How a small helical binder meets the chaperone FliS

The target is FliS from Bacillales, a chaperone that holds flagellin subunits before they are exported to build the flagellum. Every structure here is a model, and whether a change helps or harms binding is a computed forecast that no experiment has checked.

Target, FliS: MINSPYQKYQQSSVQTATSSQLVIMLYEGAIRFTKAGIEGIKKRNYEMANNNLKKAQAIIHELIASLNHNYEISKNLVVIYEYMLHLLIQSNVKKDEALANEVLEHLSELREAWKQAAKQSVGQLQTGAGSF

Starting design, a 93-residue minibinder: GDDDDDDEIIEDFRRARERSGGPDLDLLQMIVAFLVIFRRISRLPPEAYPPALPALRTLMREAMSGMSPEEVEAFEKLWREYERSLERRRRRR

Here is the predicted structure of the unmutated complex.
């Protein structure tokens, strides 16, 4: 029963999730950790703030590592990711939730851009969320 | 647990990336990078568009030189839509 064909199928389906969907999951994870870090700051639970803001940083480091740096245009994402790392570090050092809230804005923006890019076959680029 | 789930999300991503291959991810990363540039330029005053466009066009042409025909077509369409959008904003000024 543990190794039933049904269970094997479920495990295989999880492992075949596309890298593009997993990038969205990384953004969503970073959003959750940043929100938890903000709650830590609000509650003066600085261990909670520190742990969660560092986990958000770890995800952003992974996003940077996932880039193909052969493309000049990727440098624009690096600038944004590095700025978000700076904001997370400063938010944690200063216990300033406004800096972490700015990271949430960037993460949400990136997540939505990624969702649009992931939905687009060649033809859908013209008709996606349209106006940026 | 929360701690175990956190470590696993990054490891799951790394494993899936190794299996799924780079080309699909590379195209999506380039499209996202372009959307970021477009958004930043659209925040500039419209009078700054004409000095910025020739340099950006050259950068985009260079980036496309290493792409597949499908990737080039996607970027060309996105670039044309971008240029039309900036020109419309310039005229409304």
């Amino acid at each position: 029963m543990i190794n039933s064909p049904y269970q094997k199928y479920q495990q295989s389906s999880v492992q075949t999730a596309t890298s593009s969907q997993l990038v969205i999951m990384l953004y969503e994870g970073a959003i959750r950790f940043t929100k938890a870090g903000i709650e830590g700051i609000k509650k003066r639970n600085y261990e909670m703030a520190n742990n969660n803001l560092k986990k958000a940083q770890a995800i952003i480091h992974e996003l940077i590592a996932s880039l193909n740096h052969n493309y000049e245009i990727s440098k624009n994402l690096v600038v944004i990711y590095e700025y978000m790392l700076h904001l997370l570090i400063q938010s944690n050092v200063k216990k300033d939730e406004a800096l972490a809230n700015e990271v949430l804005e960037h993460l949400s923006e990136l997540r939505e851009a990624w969702k649009q890019a992931a939905k687009q076959s060649v033809g859908q680029l013209q008709t996606g969320a349209g106006s940026f | 647990g929360d701690d175990d789930d956190d470590d696993e999300i990054i490891e799951d991503f790394r494993r899936a990336r190794e299996r799924s291959g780079g080309p699909d991810l590379d195209l999506l990363q380039m499209i996202v990078a372009f959307l970021v540039i477009f958004r930043r330029i659209s925040r500039l005053p419209p009078e700054a568009y004409p000095p910025a466009l020739p340099a950006l066009r050259t950068l985009m042409r260079e980036a496309m030189s290493g792409m597949s025909p499908e990737e080039v077509e996607a970027f060309e369409k996105l670039w044309r839509e971008y240029e039309r959008s900036l020109e419309r904003r310039r005229r409304r000024r």

The starting design is a bundle of four helices, and the first two do most of the work. On helix 1, the binder's Ile9, Ile10 and Phe13 lie against a greasy strip of the target that includes Leu22, Leu26 and Ile59, while Arg14 forms a salt bridge with the target's Glu62. On helix 2, Leu28, Val32 and Leu35 pack around the target's Ala113, Trp114 and Ala117, and Ala33 and Ile37 rest on its Ile73. Charged residues work at the edges: the binder's Asp3 pairs with the target's Lys55, and its Arg43 with the target's Glu109. Helices 3 and 4 contribute little, mainly Leu59 against the target's Glu72 and Ala74 against its Leu125.

Each variant below is built on the working design, meaning the best so far. It replaces the working design only if it outperforms it in silico; otherwise it is set aside.

R17L/R19Y changes two arginines on helix 1, and it is predicted to impair binding. In the working design, Arg17 hydrogen-bonds through its side chain to the backbone of the target's Ala65 and Ser66, while Arg19 only grazes Gln15. The variant's complex is not modelled with confidence, so no new contacts can be read. Leucine cannot hydrogen-bond through its side chain, which may be part of the loss, but the two changes are not separated.

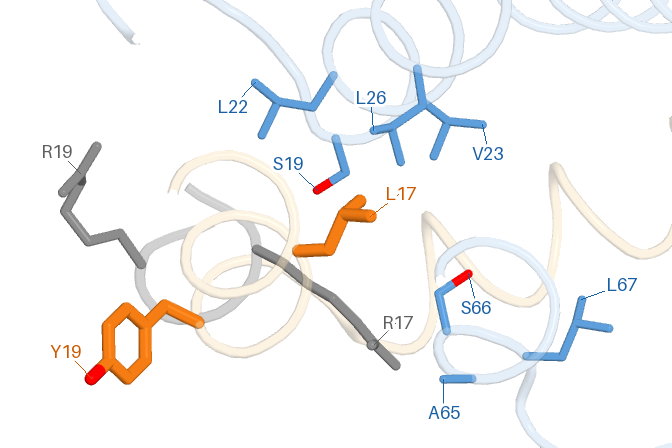
R17L/R19Y, with the old side chains in gray, the new ones in orange and target residues, including Ser19, Ala65 and Ser66, in blue. In every panel, a dashed line is a polar contact in that particular model; the text goes by what most predictions agree on, which may be fewer bonds.

R39Y replaces an arginine on helix 2 with tyrosine. The variant underperforms in silico. Arg39 lies against the target's Glu109, and the model gives no reliable placement for the tyrosine. A likely factor is the loss of a positive charge beside an acidic residue.

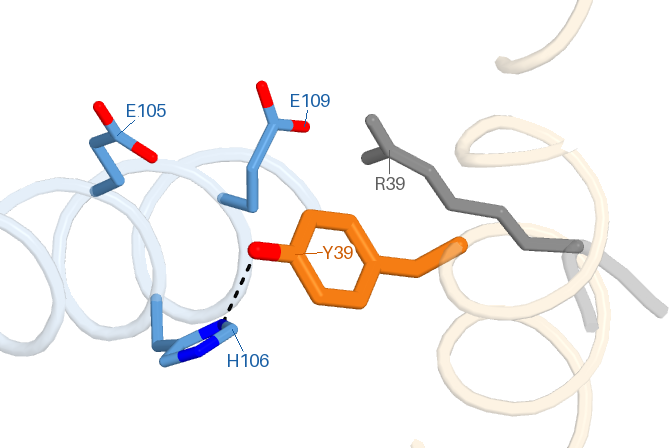
R39Y, shown with the target's Glu105, His106 and Glu109.

V32L makes a small enlargement in the middle of helix 2, and it is computed to be unfavorable. Val32 packs on the target's Ala113 and Trp114; with leucine, the modelled complex is too uncertain to show what replaces those contacts. The extra bulk may not fit a spot that valine already fills.

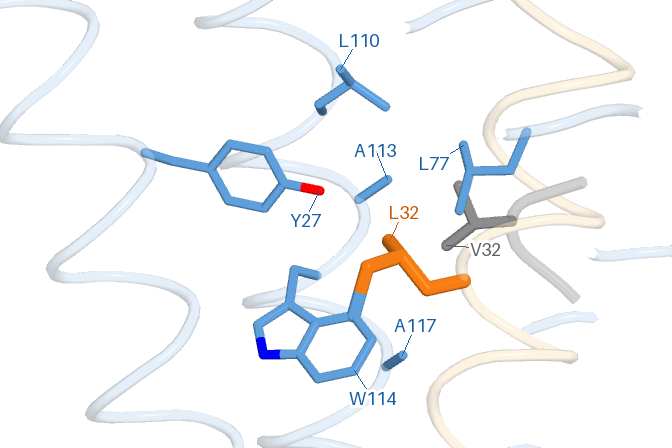
V32L, shown with target residues including Leu110, Ala113 and Trp114.

R17K/E73A pairs a milder change at position 17 with the removal of a charge on helix 4. The variant is predicted to bind about as well as the working design, which therefore stays. Lysine loses arginine's hydrogen bonds and only brushes the target's Leu22, Ala65 and Ser66. Residue 73 has no steady target contact before or after. Lysine's retained positive charge may help to explain why so little changes.

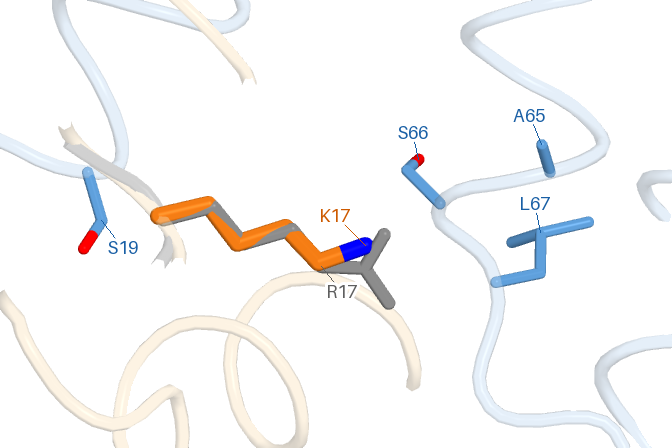
R17K, shown with the target's Ser19, Ala65, Ser66 and Leu67.

R17L/R39K puts leucine at position 17 again, now with lysine at position 39. It is predicted to impair binding. The starting contacts are Arg17 with the target's Ala65 and Ser66, and Arg39 with its Glu109, but the new model is not firm enough to say what becomes of either. Lysine keeps the charge at 39, so the loss of polarity at 17 is the more obvious suspect, though the pair leaves this unproven.

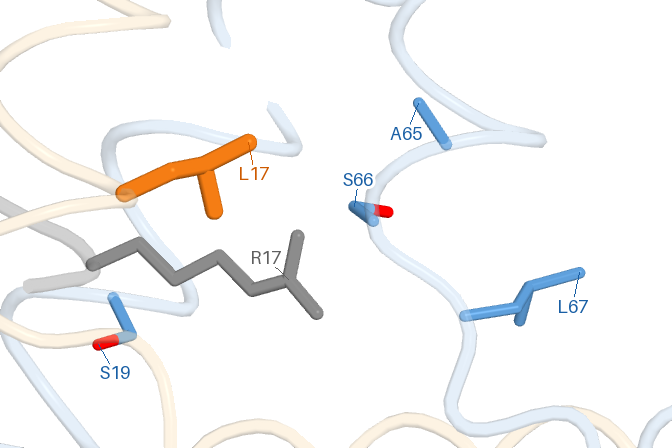
R17L, shown with the target's Ser19, Ala65, Ser66 and Leu67.

F13L/D26T trims an aromatic residue on helix 1 and swaps an acid for threonine on helix 2. The variant underperforms in silico. Phe13 reaches the target's Leu22, Val23, Leu26, Glu62 and Ser66, while Asp26 hydrogen-bonds to its Asn68 and packs on Tyr71. No dependable model shows the replacements. Leucine offers less surface than phenylalanine, which may matter here, but the share of each change is unknown.

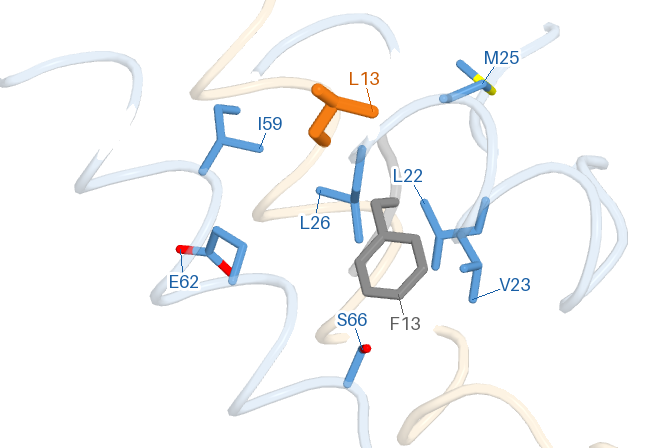
F13L, shown with target residues including Leu22, Leu26 and Glu62.

R61D reverses a charge on helix 3, at a position with no steady target contact. It is predicted to improve binding by a large margin, and it becomes the working design. Aspartate does not touch the target either. Elsewhere, the binder's Val36 gains packing on the target's Glu109, while Gln29 loses a hydrogen bond to the backbone of Ser66, Ile37 its packing on Ile73, and Arg43 its salt bridge with Glu109. These contacts do not explain the gain.

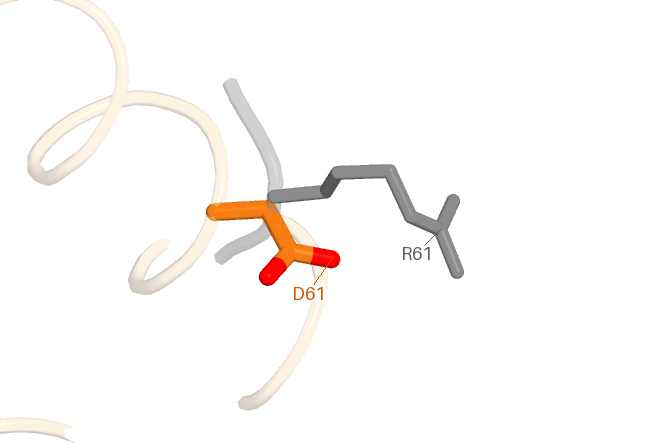
R61D, at a position with no target residue close enough to be drawn.

I10Y places a larger, aromatic side chain on helix 1, and it is computed to be highly unfavorable. Ile10 packs on the target's Ala58, Ile59 and Glu62; tyrosine keeps only Glu62. Ile37 regains its packing on the target's Ile73, but Val36 loses Glu109. The bulkier, more polar side chain probably suits this greasy patch less well.

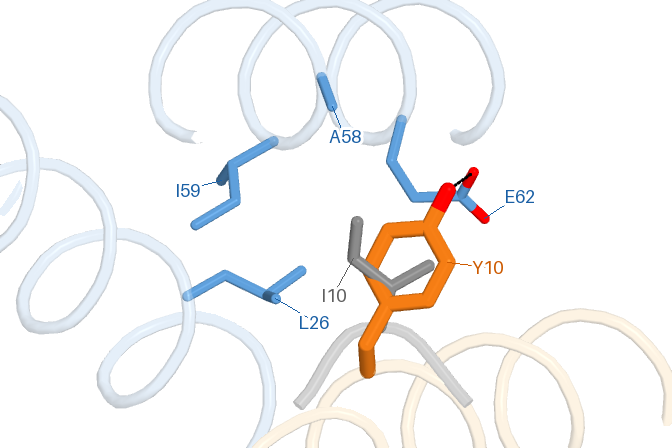
I10Y, shown with the target's Leu26, Ala58, Ile59 and Glu62.

I10P/L25I changes the same helix 1 position to proline and moves a branch in the side chain at the start of helix 2. The variant underperforms by a wide margin in silico. Proline, like tyrosine, keeps only the target's Glu62, and isoleucine 25 keeps Ser19 but loses Trp114. Contacts regained by Ile37 and Arg43 do not offset this. Proline tends to disrupt helices, a plausible cause, though L25I may also contribute.

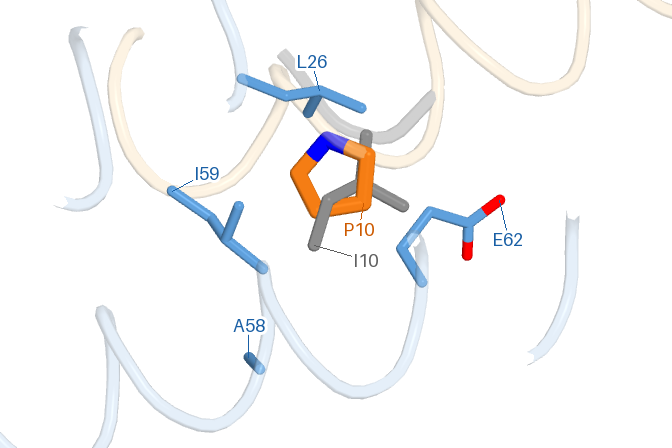
I10P, shown with the target's Leu26, Ala58, Ile59 and Glu62.

R39V/R40Q removes two neighboring positive charges from helix 2, and it is predicted to impair binding. In the working design Arg39 only grazes the target's Glu109, whereas Arg40 packs on Ile80, hydrogen-bonds to His106 and forms a salt bridge with Glu109. Valine 39 does pack on Glu109, but glutamine 40 merely skims Ile80 and His106. Being neutral, glutamine cannot replace the salt bridge, and although Arg43 now forms one with Glu109, the variant still falls short.

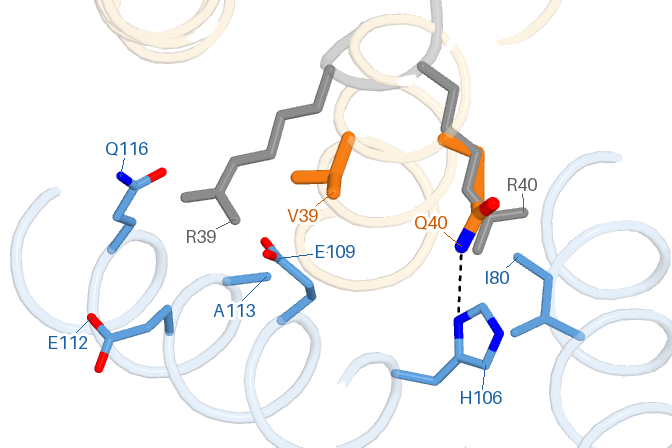
R39V/R40Q, shown with target residues including Ile80, His106 and Glu109.

R40L tests position 40 alone, with a greasy side chain. The variant is computed to be highly unfavorable. Leucine grazes the target's Ile80 and loses both the hydrogen bond to His106 and the salt bridge with Glu109. Arg43 again picks up a salt bridge with Glu109, while Ala33 and Val36 lose packing. The likely reason is that leucine can offer neither charge nor a hydrogen bond.

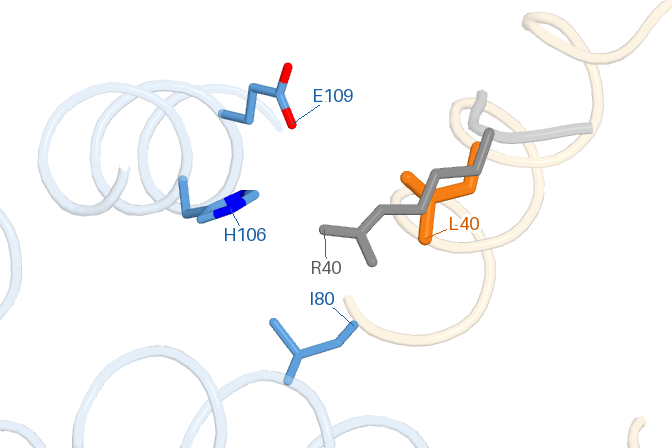
R40L, shown with the target's Ile80, His106 and Glu109.

D24R/G66M reverses a charge at the start of helix 2 and gives a bare glycine on helix 3 a long, greasy side chain. It is predicted to improve binding by a large margin and becomes the working design. Neither original residue has a steady target contact. Now Arg24 brushes the target's Ser19, and Met66 packs on its Tyr71. On helix 1, Asp5 gains a salt bridge with the target's Lys55 and packing on Phe33, and Phe13 reaches Met25. The binder's Glu62 also no longer sits close to the target's like-charged Glu72. Methionine's new greasy contact is a plausible contributor, but the two changes are not tested apart.

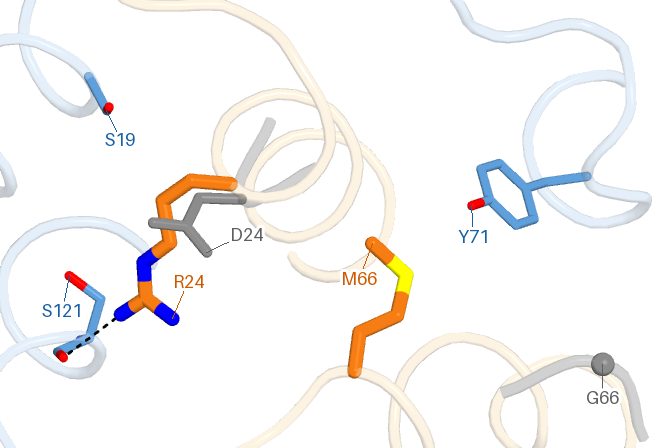
D24R/G66M, shown with the target's Ser19, Tyr71 and Ser121.

L59F/F75R enlarges a greasy residue on helix 3 and replaces an aromatic one on helix 4 with arginine. The variant underperforms by a wide margin in silico. Leu59 packs on the target's Glu72 and Ile73, while Phe75 has no steady target contact. The new complex cannot be modelled reliably. Phenylalanine may be too large for the space leucine occupies, but F75R could equally be responsible.

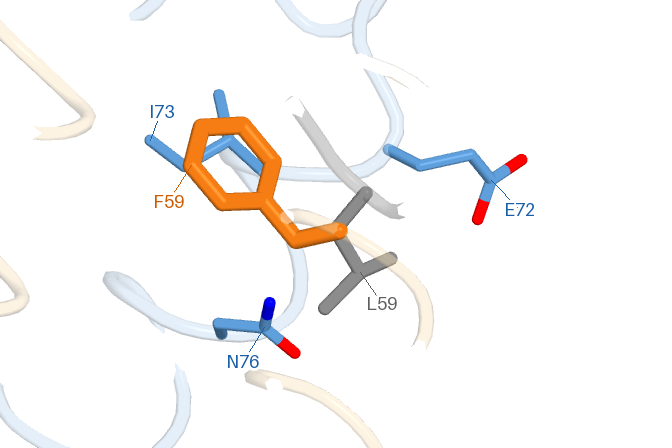
L59F, shown with the target's Glu72, Ile73 and Asn76.

I10M returns to helix 1 with a side chain that is still greasy but longer and unbranched. It is predicted to impair binding severely. Methionine packs on the target's Leu26 and Ile59 but gives up Ala58 and Glu62. The whole binder shifts: Asp3 gains a salt bridge with Lys55, while Asp5 loses its contacts with Phe33 and Lys55, and Ile9 leaves Phe33. The different shape of methionine may be enough to upset this patch.

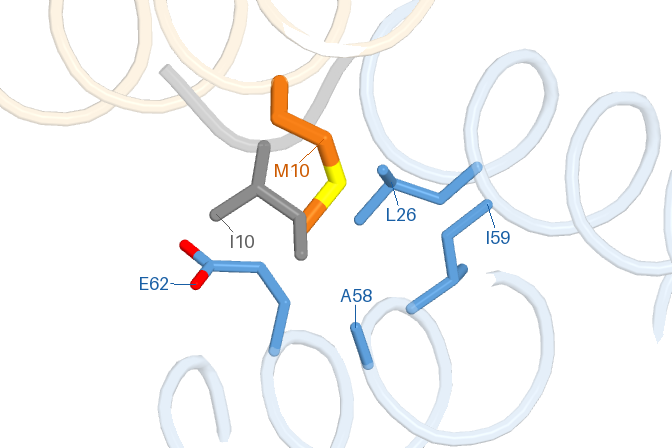
I10M, shown with the target's Leu26, Ala58, Ile59 and Glu62.

D3P/I10M adds a proline in the loop before helix 1 to the same methionine. The variant is computed to be highly unfavorable. Asp3 barely reaches the target's Lys55, and proline has no steady contact; methionine keeps only Ile59. The binder shifts again, losing Asp5's contacts with Phe33 and Lys55 and Arg17's hydrogen bond to the backbone of Ser66. Proline also removes a negative charge near Lys55, but its own effect cannot be isolated.

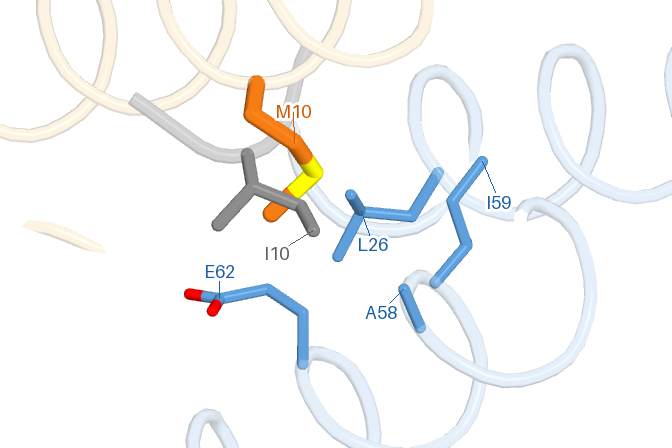
I10M in the variant D3P/I10M, shown with the target's Leu26, Ala58, Ile59 and Glu62.

I10M/M30N combines methionine 10 with a polar residue on helix 2, and it is predicted to impair binding. Methionine 10 touches the target's Leu26, Ile59 and Glu62, but not Ala58. Asparagine 30 keeps Met30's packing on Tyr71 and Ile73 and adds a hydrogen bond to Ser74. Asp6 gains a salt bridge with the target's Arg32, yet Asp5 loses its own with Lys55. The poorer fit of methionine 10 could outweigh the new polar contacts; M30N alone remains untested.

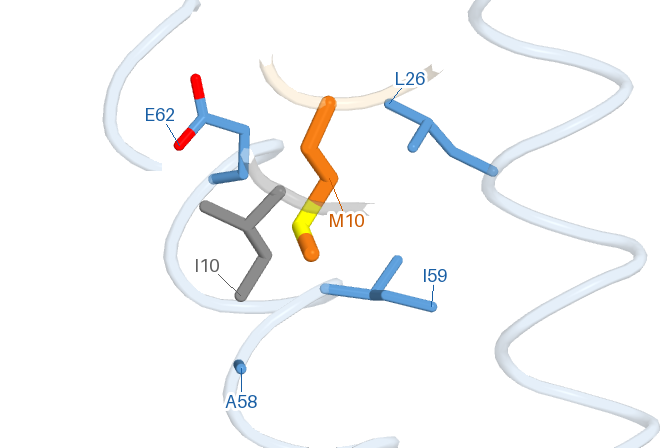
I10M in the variant I10M/M30N, shown with the target's Leu26, Ala58, Ile59 and Glu62.

A74I enlarges a small residue on helix 4. The variant underperforms by a wide margin in silico. Alanine just grazes the target's Gly123, and isoleucine just grazes Gln120 instead. Ala16 and Leu78 gain contacts with Leu22 and Gln120, but Asp5 loses Phe33 and Lys55, and Ile9 loses Phe33. Added bulk at this close spot may disturb how the binder sits.

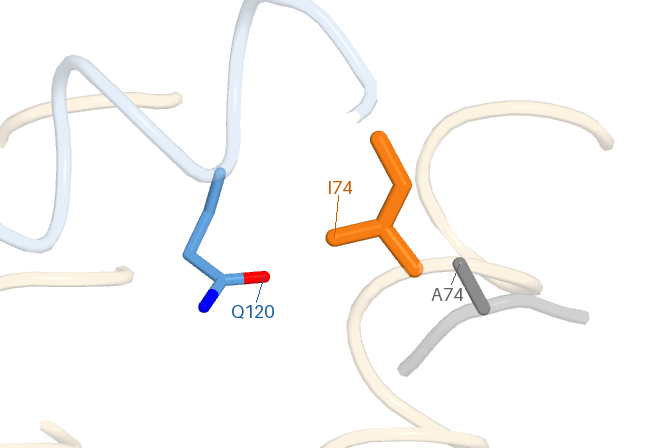
A74I, with the old binder laid onto the new pose and the target's Gln120 shown.

D3P/F13L joins the loop proline to the smaller side chain at position 13. It is predicted to impair binding severely. Asp3 contributes only a marginal contact with the target's Lys55, whereas Phe13 packs on Leu22, Val23, Met25, Leu26, Glu62 and Ser66. No trustworthy model shows what remains. Losing aromatic surface at 13 is a reasonable suspicion, but the pair does not prove it.

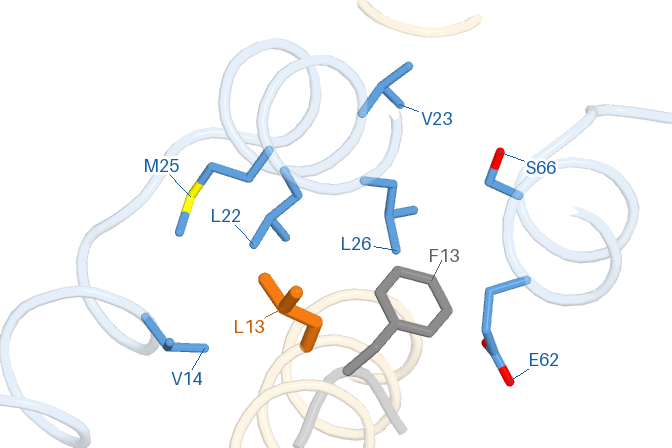
F13L, shown with target residues including Leu22, Met25, Leu26 and Glu62.

The best design overall carries R61D, D24R and G66M, and is predicted to bind far better than the starting design.

Final design: GDDDDDDEIIEDFRRARERSGGPRLDLLQMIVAFLVIFRRISRLPPEAYPPALPALRTLMDEAMSMMSPEEVEAFEKLWREYERSLERRRRRR

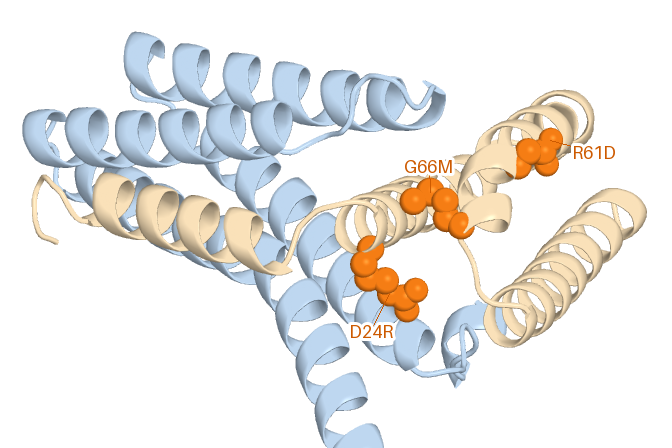
The whole final complex, with the target in pale blue, the binder in pale orange and the side chains that differ from the start as orange spheres.

What the predictions favor is a binder whose first two helices match this target's greasy patches and answer its charges. Position 10 calls for isoleucine: tyrosine and methionine each fail alone, and proline fails in company. Position 13 appears to need phenylalanine, though leucine was tried only alongside other changes. Valine suits position 32 better than leucine, and alanine suits position 74 better than isoleucine, so extra bulk at either is best avoided.

Arginine is favored at position 40, where it meets the target's Ile80, His106 and Glu109; leucine is much worse there. At position 39, tyrosine is worse than arginine. Position 17 seems to tolerate lysine but not leucine, with the caution that each was tested in a pair. Near the target's Lys55 and Arg32, acidic residues such as Asp5 make fitting partners.

Away from the main contacts, aspartate at 61 is favored for reasons the model does not reveal. Arginine 24 and methionine 66 are favored as a pair, with methionine covering the target's Tyr71. Leucine 59, aspartate 26 and leucine 25 are sensible to keep, since every variant that changed them did worse, but none was changed alone.